The binding site on the transcriptional repressor NrdR poses a mixed chemical problem. Its helices expose aliphatic and aromatic side chains, while lysines, arginines and aspartates lie among and around them. A binder has to cover the nonpolar surface without stranding those charges away from water or a partner.

The target sequence is MRCPFCSNNNTAVKDSRTTDDQTSIRRRRVCDACGSRFTTFEHVQLRDLNVLKRDGRMQPFDRDKVKKAILKSVHKRQITHEQVEKLVTSIARQLELLGEPEIKSTIIGEMVLESLNEIDSVSYIRFASVYQDFKNIDDFVDILSNIKPKK

The starting design, a 92-residue minibinder, is GFDDLYEKLDSIDGDSFLLISYDAETKERETKTVNSKDEVKAYAEELFEKYGAEEVSSFVNENEGDEGEMIAVLFYKEDGNIVALLVIKKLN

Co-folded model of the target and the binder:
């Protein structure tokens, strides 16, 4: 693998471990040329995912972008990092199983919202307010009717 | 919390605000205009006590390149039960 710092192609894996949820492999690498250390993650990808944005642009599915958006919504809530990882993995798997060559970005947002509604109402509303661009109190009032009972 | 709300409010340039509150149980709304940020803060604290809230969360509706147009405030219990909403909009 090419070193991201000096572009040398000789980088060695020094440690490999599965992530806590067992869905990915975390690898620690060292560049033979510059001695820089870096970490890579290996995820299962059943097929290539391309996202059609609302403005018509096509972009590869970005797992980390979805994860960061969820982490922002769950900030200071009792939702663990492990729960967020499982959520992102579940979304990626569902998208792969749809079989569509292009995934509308709205479908990704809807999957996140549905999952957050099951987990935490405050996080659900935080994500919805950004994702659906809430402009007024009616937007917030309407979303309250969608809150699912918690067990 | 309130610290996050006050930081967002203090960053807004202006002193005139439209306040819209919503009671999550009765579904009634109240509208009020205030002419200072201190009045906004006092009203938010009044709602917190009135509804027996235990936590608050605030957020600004931001998109790429957009300035915050309103601040939304959720009042809720620790179990996540939402008891009230407040929307704060700057007046020109």
């Amino acid at each position: 693998m090419r070193c991201p710092f000096c572009s040398n192609n000789n980088t060695a894996v020094k440690d490999s471990r599965t992530t806590d949820d067992q869905t990915s492999i975390r690898r620690r690498r060292v560049c033979d040329a510059c001695g820089s250390r870096f970490t890579t993650f290996e995820h299962v990808q059943l097929r290539d995912l391309n996202v059609l944005k609302r403005d018509g642009r096509m972009q590869p599915f970005d797992r980390d972008k979805v994860k960061k958006a969820i982490l922002k919504s769950v900030h200071k809530r009792q939702i663990t990092h492990e729960q967020v990882e499982k959520l992102v993995t579940s979304i990626a798997r569902q998208l792969e199983l749809l079989g569509e060559p292009e995934i509308k970005s709205t479908i990704i947002g809807e999957m996140v919202l549905e999952s957050l509604n099951e987990i935490d109402s405050v996080s659900y509303i935080r994500f919805a307010s950004v994702y659906q661009d809430f402009k007024n109190i009616d937007d917030f009032v309407d979303i309250l009717s969608n809150i699912k009972p918690k067990k | 919390g309130f610290d996050d709300l006050y930081e967002k409010l203090d960053s807004i340039d202006g002193d005139s605000f439209l306040l819209i509150s919503y009671d999550a149980e009765t579904k009634e709304r109240e509208t009020k205009t205030v002419n200072s940020k201190d009045e906004v803060k006092a009203y938010a604290e009044e709602l917190f006590e009135k509804y027996g809230a235990e936590e608050v969360s605030s957020f600004v509706n931001e998109n790429e390149g957009d300035e915050g147009e309103m601040i939304a405030v959720l009042f809720y219990k620790e179990d996540g039960n939402i008891v009230a909403l407040l929307v704060i909009k700057k007046l020109n």

Every structure and effect on binding described here comes from a prediction model, so each is a presumably reasonable guess and none is a measurement.

At the start, the binder lays its β-strands against the target's helices. Binder F59, M70, A72 and L85 surround target F140, while binder D4 and R29 form salt bridges with target K76 and D138. Each round mutates the parent, meaning the best design so far, and is compared with it.

Round 1 makes I82G, in the binder's fifth strand, and the predicted effect is negative. The isoleucine rests against target L144, whereas glycine has no side chain and keeps no steady contact. Lost hydrophobic burial is a likely cause, perhaps along with glycine's poor fit to a strand. The parent stays.

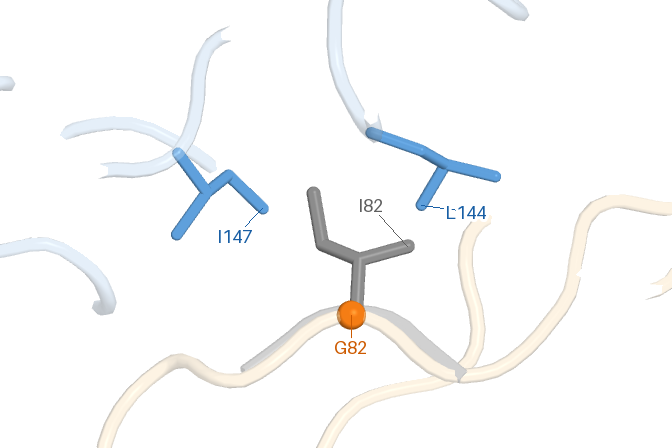
I82G near target L144 and I147, with the old binder laid onto the new pose; in close-ups the old side chain is gray, the new one orange and the target's residues blue. Here and below, any dashes link polar atoms that lie close in one sampled model; the discussion ignores those that don't recur across predictions.

Round 2 combines N63G, M70Q, A72G and Y76L, and comes out behind in the prediction. In the parent, loop residue N63 hydrogen-bonds to target D133, and on the fourth strand M70 and A72 touch target F140 while Y76 meets target V122. The variant cannot be placed with confidence. Thinner nonpolar cover over F140 could be responsible, but no mutation is isolated, and none is kept.

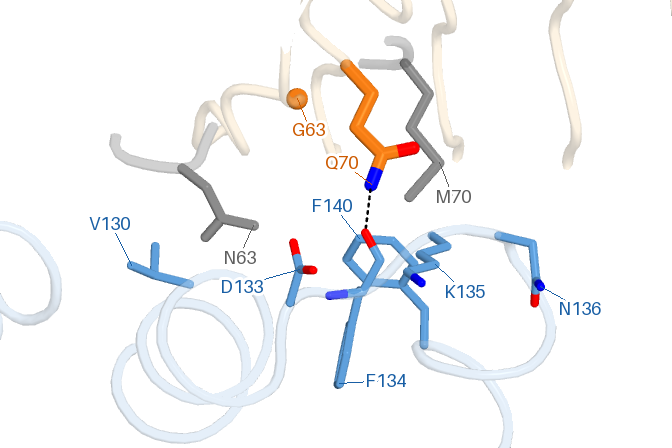
M70Q and N63G, with target D133, F134, K135 and F140.

Round 3 tries I82M, which is predicted to be neutral. Methionine preserves the contact with target L144 and also reaches target I147, to no evident advantage. Set beside the glycine result, this suggests that the position needs hydrophobic bulk but is flexible about shape. I82 remains.

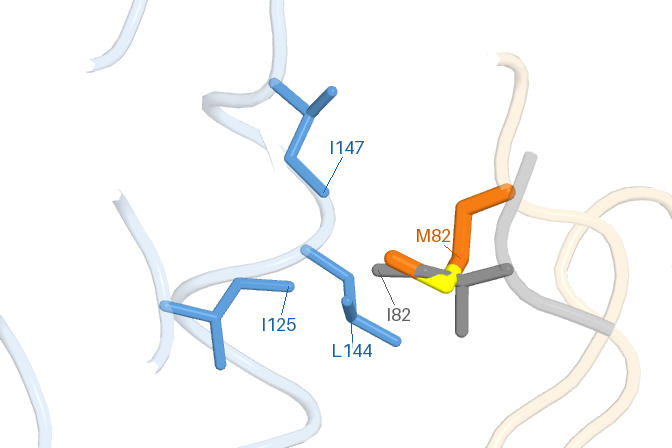
I82M, with target I125, L144 and I147.

Round 4 pairs L85I with K89P in the fifth strand and is predicted to be strongly deleterious. Binder L85 sits against target F140, V141 and L144, K89 has no steady partner, and the variant's binding mode is uncertain. Isoleucine branches closer to the backbone and may fit poorly, while proline removes a backbone NH and may distort the strand. Both are dropped.

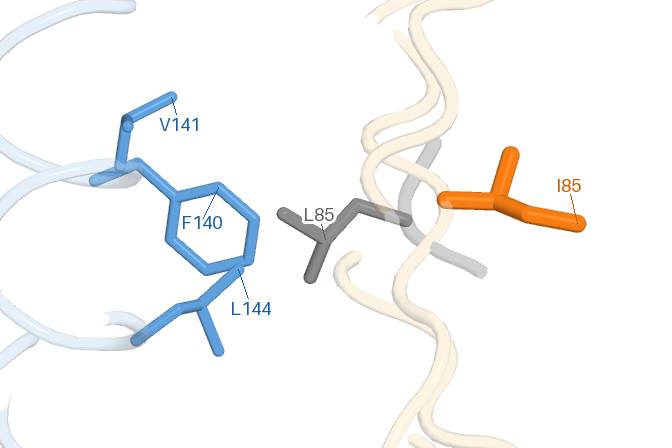
L85I, with target F140, V141 and L144.

Round 5 introduces Y76E, and the variant is superior by the score. The tyrosine, on the binder's fourth strand, lies against target V122. Glutamate keeps that contact, presumably through its methylenes, and adds a salt bridge to target R77. The ion pair appears to outweigh the like charge of nearby target D120. This design becomes the parent.

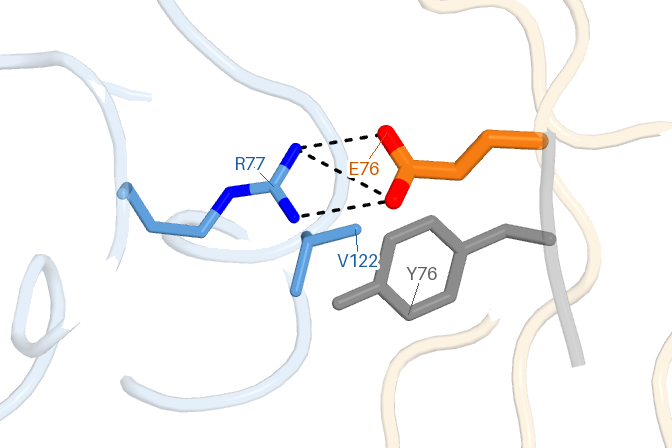
Y76E, with target R77 and V122.

Round 6 makes F59A and E76D, and falls far behind in the prediction. Binder F59, on the third strand, covers target I125, R126 and F140, and alanine would leave much of that space empty. Aspartate keeps the charge of E76 but has less reach toward target R77. No reliable pose emerges to separate these explanations, and the parent stands.

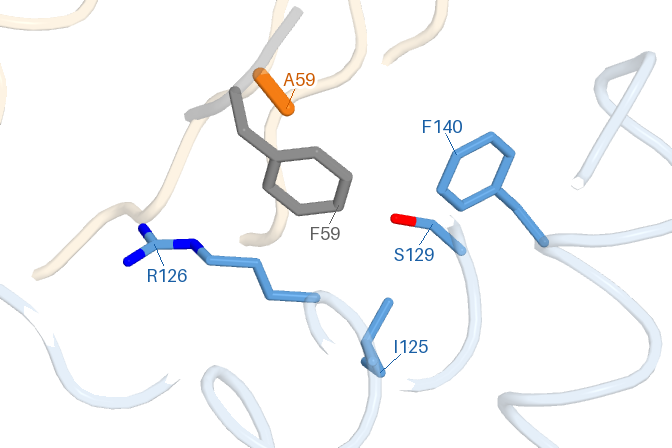
F59A near target I125, R126 and F140, with the variant laid onto the earlier design's pose.

Round 7 brings together I20F, M70W, N81Q and L85Y, with a strongly negative predicted effect. Binder F20 adds target V141 to its contact with I137, W70 keeps target F140 but leaves N136, and Y85 stays on target F140 and L144. Q81 loses a faint contact with the target's tail. Elsewhere, binder D79 and V87 gain contacts, but I82 comes off target L144. Three larger rings may crowd the sheet's fit against the helices. The set is discarded.

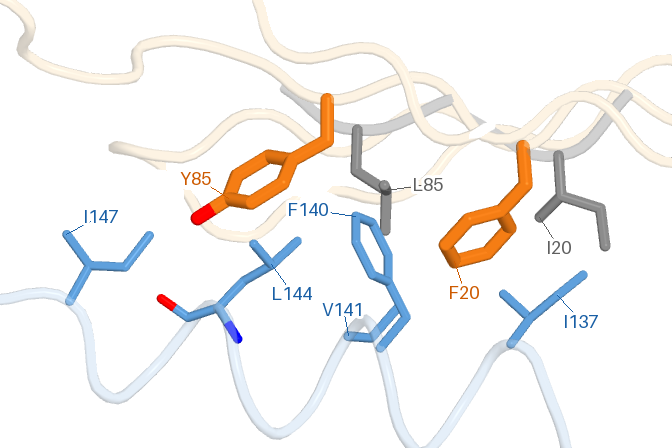
L85Y and I20F, with target I137, F140, V141 and L144.

Round 8 tests Y22P with I82T, and is far inferior by the score. Proline still touches target V141 and L144, but is ill suited to the binder's first strand. Threonine trades target S121 and L144 for I147. New hydrogen bonds form at binder N63 and N81, yet binder E76, L85 and V87 lose their packing against target V122, F140 and I137, respectively. The new polar contacts seem poor compensation, and neither mutation is retained.

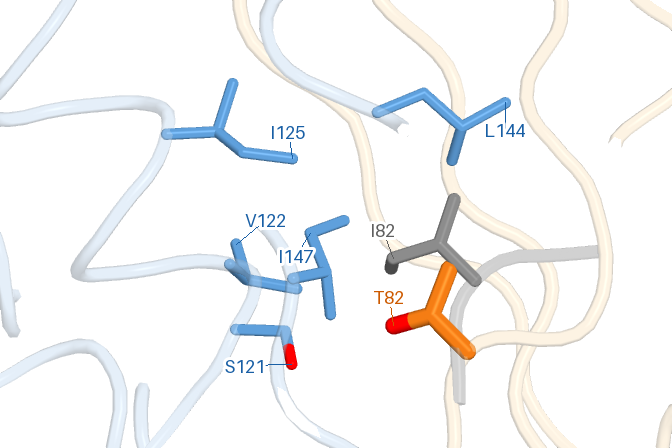
I82T, with target S121, L144 and I147.

Round 9 makes N61L and L85F, a pair predicted to be harmful. Leucine in the binder's loop still touches target F140 but cannot replace the asparagine's hydrogen bond to the backbone of target F134. F85 spreads across target I137, F140, V141 and L144, while binder M70 loses target N136. Wider contact evidently need not mean a better fit, though either mutation could be at fault. The parent is unchanged.

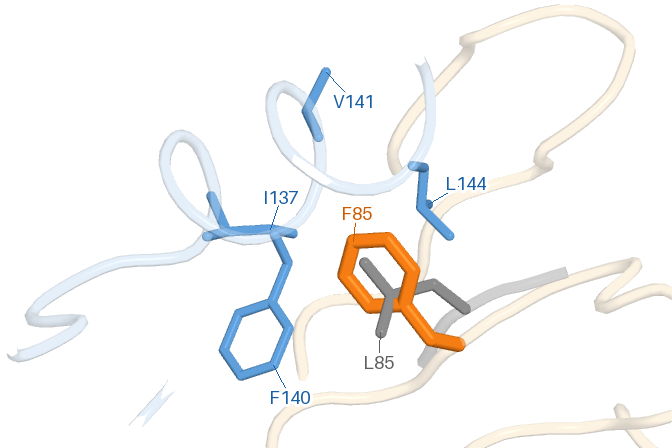
L85F, with target I137, F140, V141 and L144.

Round 10 combines Y22F and N63H, and the prediction shows essentially no change. Binder F22 meets target V141 and L144 just as tyrosine does, so the hydroxyl looks dispensable. N63 only grazes the target's loop in this parent, whereas histidine hydrogen-bonds to target D133. Such an exposed bond may gain little over solvation by water. Neither mutation is carried forward.

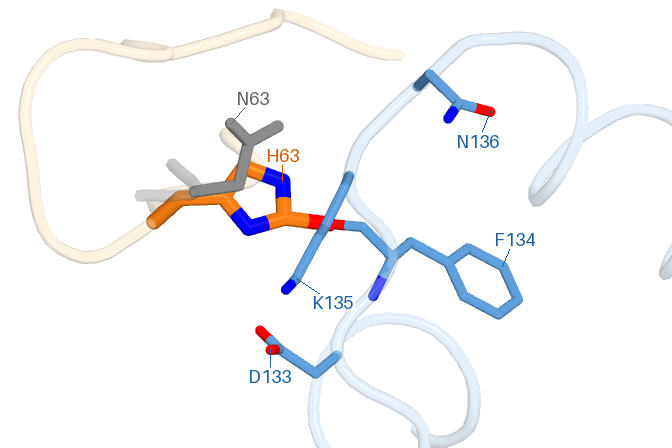
N63H, with target D133, F134 and K135.

Round 11 applies R29M, N63H, E64Q and M70D, and is predicted to be very harmful. The model finds no convincing placement. Methionine cannot make the salt bridge from binder R29 to target D138, and aspartate puts a charge where M70 lies against target F140. These are likelier causes than N63H, tolerated in round 10, or E64Q, at a loop position with no steady contact. The parent is retained.

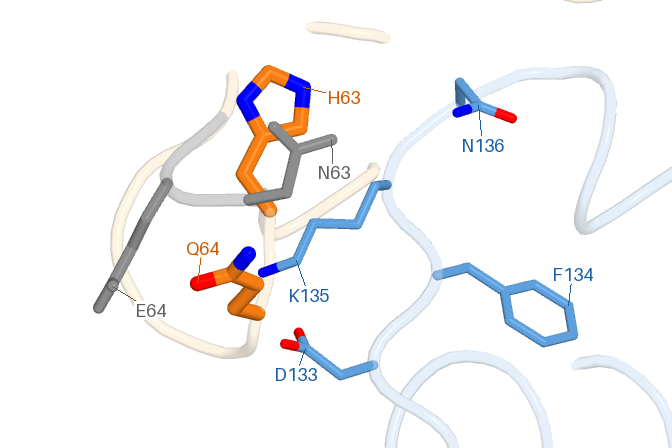
N63H and E64Q near target D133, F134 and K135, with the variant laid onto the earlier design's pose.

Round 12 makes I20D and T31S, and comes out ahead in the prediction. Binder D20 touches target I137, as the isoleucine does, and position 31 on the second strand has no steady contact before or after. Elsewhere, binder V87 gains target F140, D4 settles against target K76, and M70 shifts from target N136 to K135. Aspartate is an odd partner for isoleucine, and the direct contacts do not explain the gain, which may reflect a small reseating of the sheet. Both mutations enter the parent.

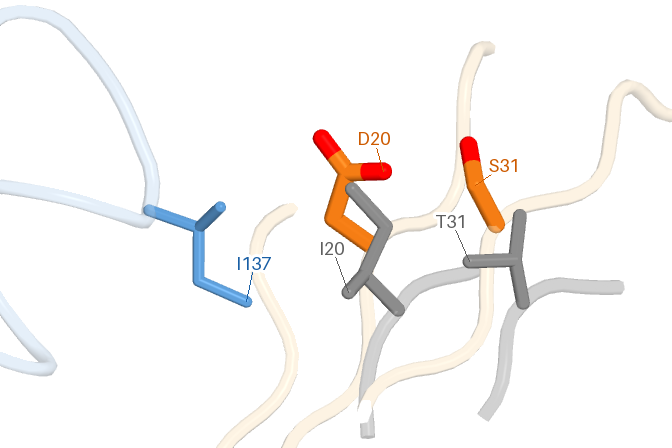
I20D and T31S, with target I137.

Round 13 combines R29L, M70E, E76F and D79P, and the predicted effect is sharply negative. The mutations remove the binder's charged partners for target D138 and R77, put a carboxylate where methionine meets target F140, and stiffen a loop that brushes target K150. The resulting pose is too uncertain to interpret. As in round 11, loss of R29 coincides with an acid at position 70, so their effects remain entangled. None is kept.

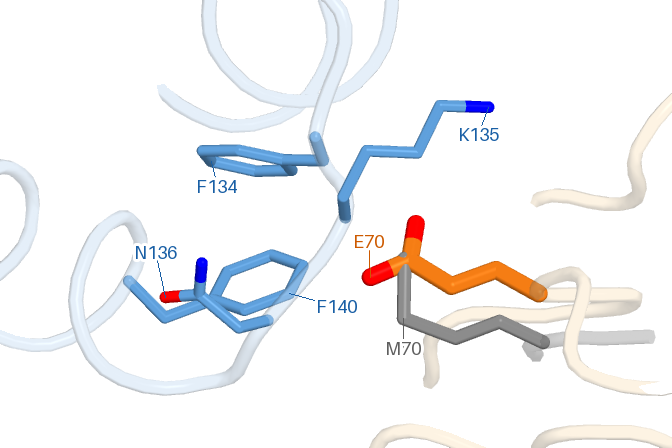
M70E, with target F134, K135 and F140.

Round 14 tries F2L, in the binder's first helix, and is predicted to be harmless. Neither side chain makes steady contact with the target, so exchanging one hydrophobic residue for another plausibly matters little. With no gain, F2 stays.

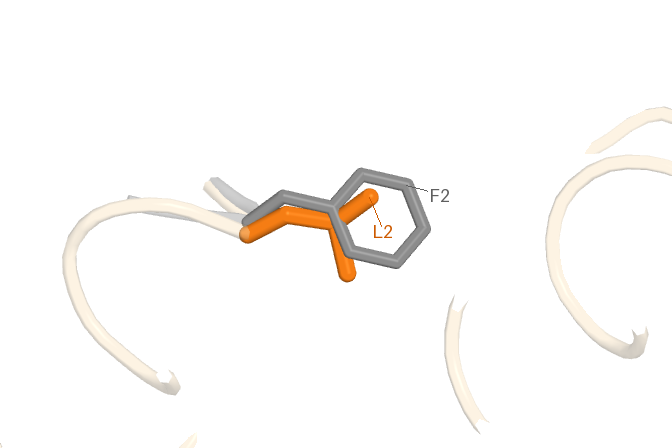
F2L, with no target residue close enough to be drawn.

Round 15 pairs M70L with L85F and is inferior by the score. Binder L70 retains the methionine's contacts with target K135 and F140. F85 extends from target I137 and F140 to V141 and L144, and binder F59 gains target S129, but I82 loses target L144, as in round 7. A ring at 85 may displace its neighbor, although it is never tested alone. The parent holds.

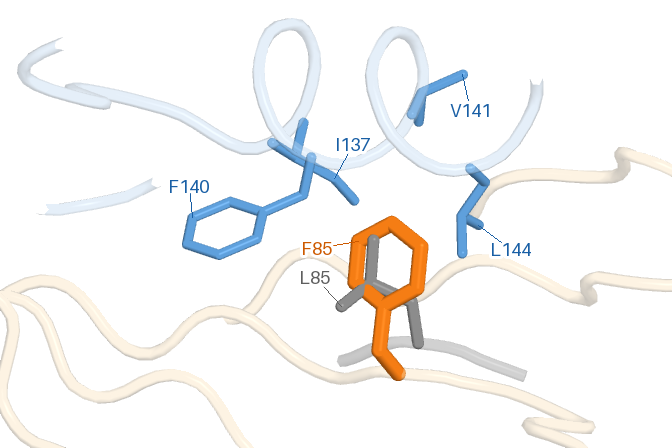
L85F, with target I137, F140, V141 and L144.

Round 16 makes K8L, D15N, N61P and G65E, which together are predicted to be beneficial. Only binder position 61 touches the target steadily: it gives up the hydrogen bond to the target F134 backbone and, as proline, nestles against target S129. Binder L85 shifts from target I137 to V141, and F59 loses target I125. Proline may usefully restrain the loop, but the credit cannot be assigned. The hydrogen bond, also lost in round 9, is apparently not essential. All four mutations join the parent.

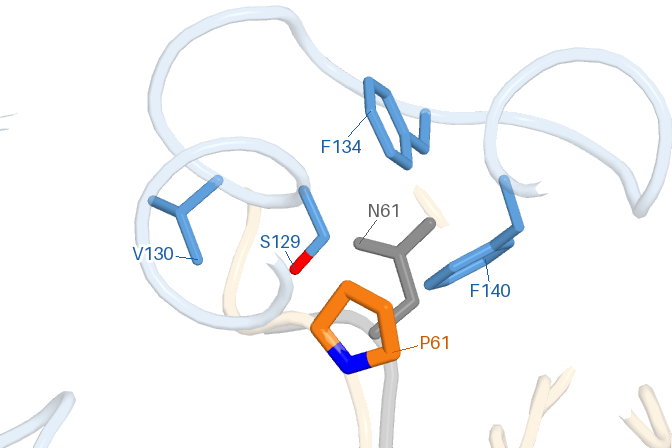
N61P, with target S129, F134 and F140.

Round 17 combines S57D, F59L, L74Y and I82R, and is predicted to be severely deleterious. In the parent, S57 hydrogen-bonds to target R77, F59 covers target R126 and F140, L74 meets target V122 and I125, and I82 meets target L144. The variant has no dependable pose. Aspartate might suit R77, but shrinking F59, enlarging L74 and charging position 82 could each disturb the hydrophobic fit. The parent stays.

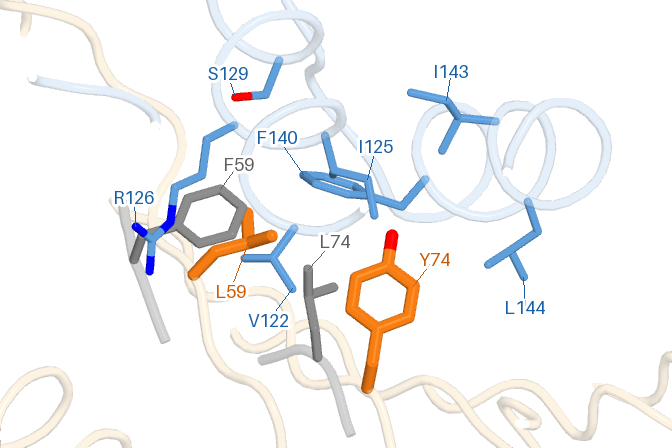
F59L and L74Y, with target V122, I125, R126 and F140.

The best design overall comes from round 16 and is far ahead of the start in the prediction, with a confidently modelled interface. It carries K8L, D15N, I20D, T31S, N61P, G65E and Y76E.

Its sequence is GFDDLYELLDSIDGNSFLLDSYDAETKERESKTVNSKDEVKAYAEELFEKYGAEEVSSFVPENEEDEGEMIAVLFEKEDGNIVALLVIKKLN

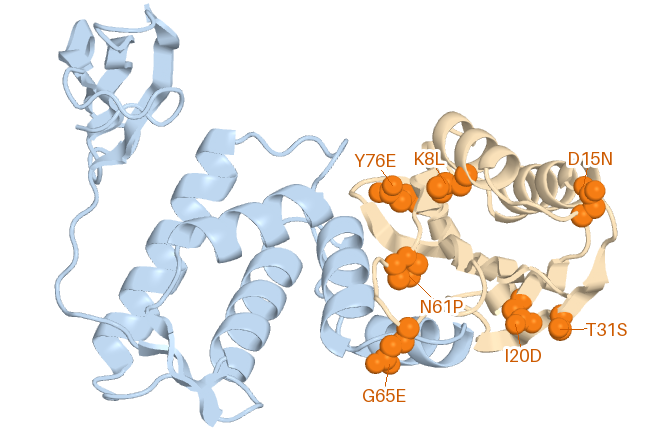
The whole final complex, with the target pale blue, the binder pale orange and the side chains that differ from the start as orange spheres.

For this target, the predictions favor a closely fitted nonpolar center with complementary charges at its rim. Binder F59, M70, A72, L85 and V87 enclose target F140. An aromatic ring at 22, leucine at 85 and isoleucine or methionine at 82 cover the patch around target L144, while binder L74 covers target V122 and I125.

At the rim, the predictions favor glutamate at binder 76, facing target R77, the only gain traced to a single mutation. The final model also pairs binder D4, R29 and E62 with target K76, D138 and K72. Aspartate at binder 20 and proline at 61 are compatible with better predicted binding, though neither is tested alone.

The predictions disfavor glycine at binder 82. Less certainly, because these mutations come in groups, they argue against polar residues at 70 or 82, a smaller side chain at 59, rings at 85, prolines within strands and removal of R29. Extra contacts alone are a poor guide, especially when they come at the expense of existing packing on target F140 and L144.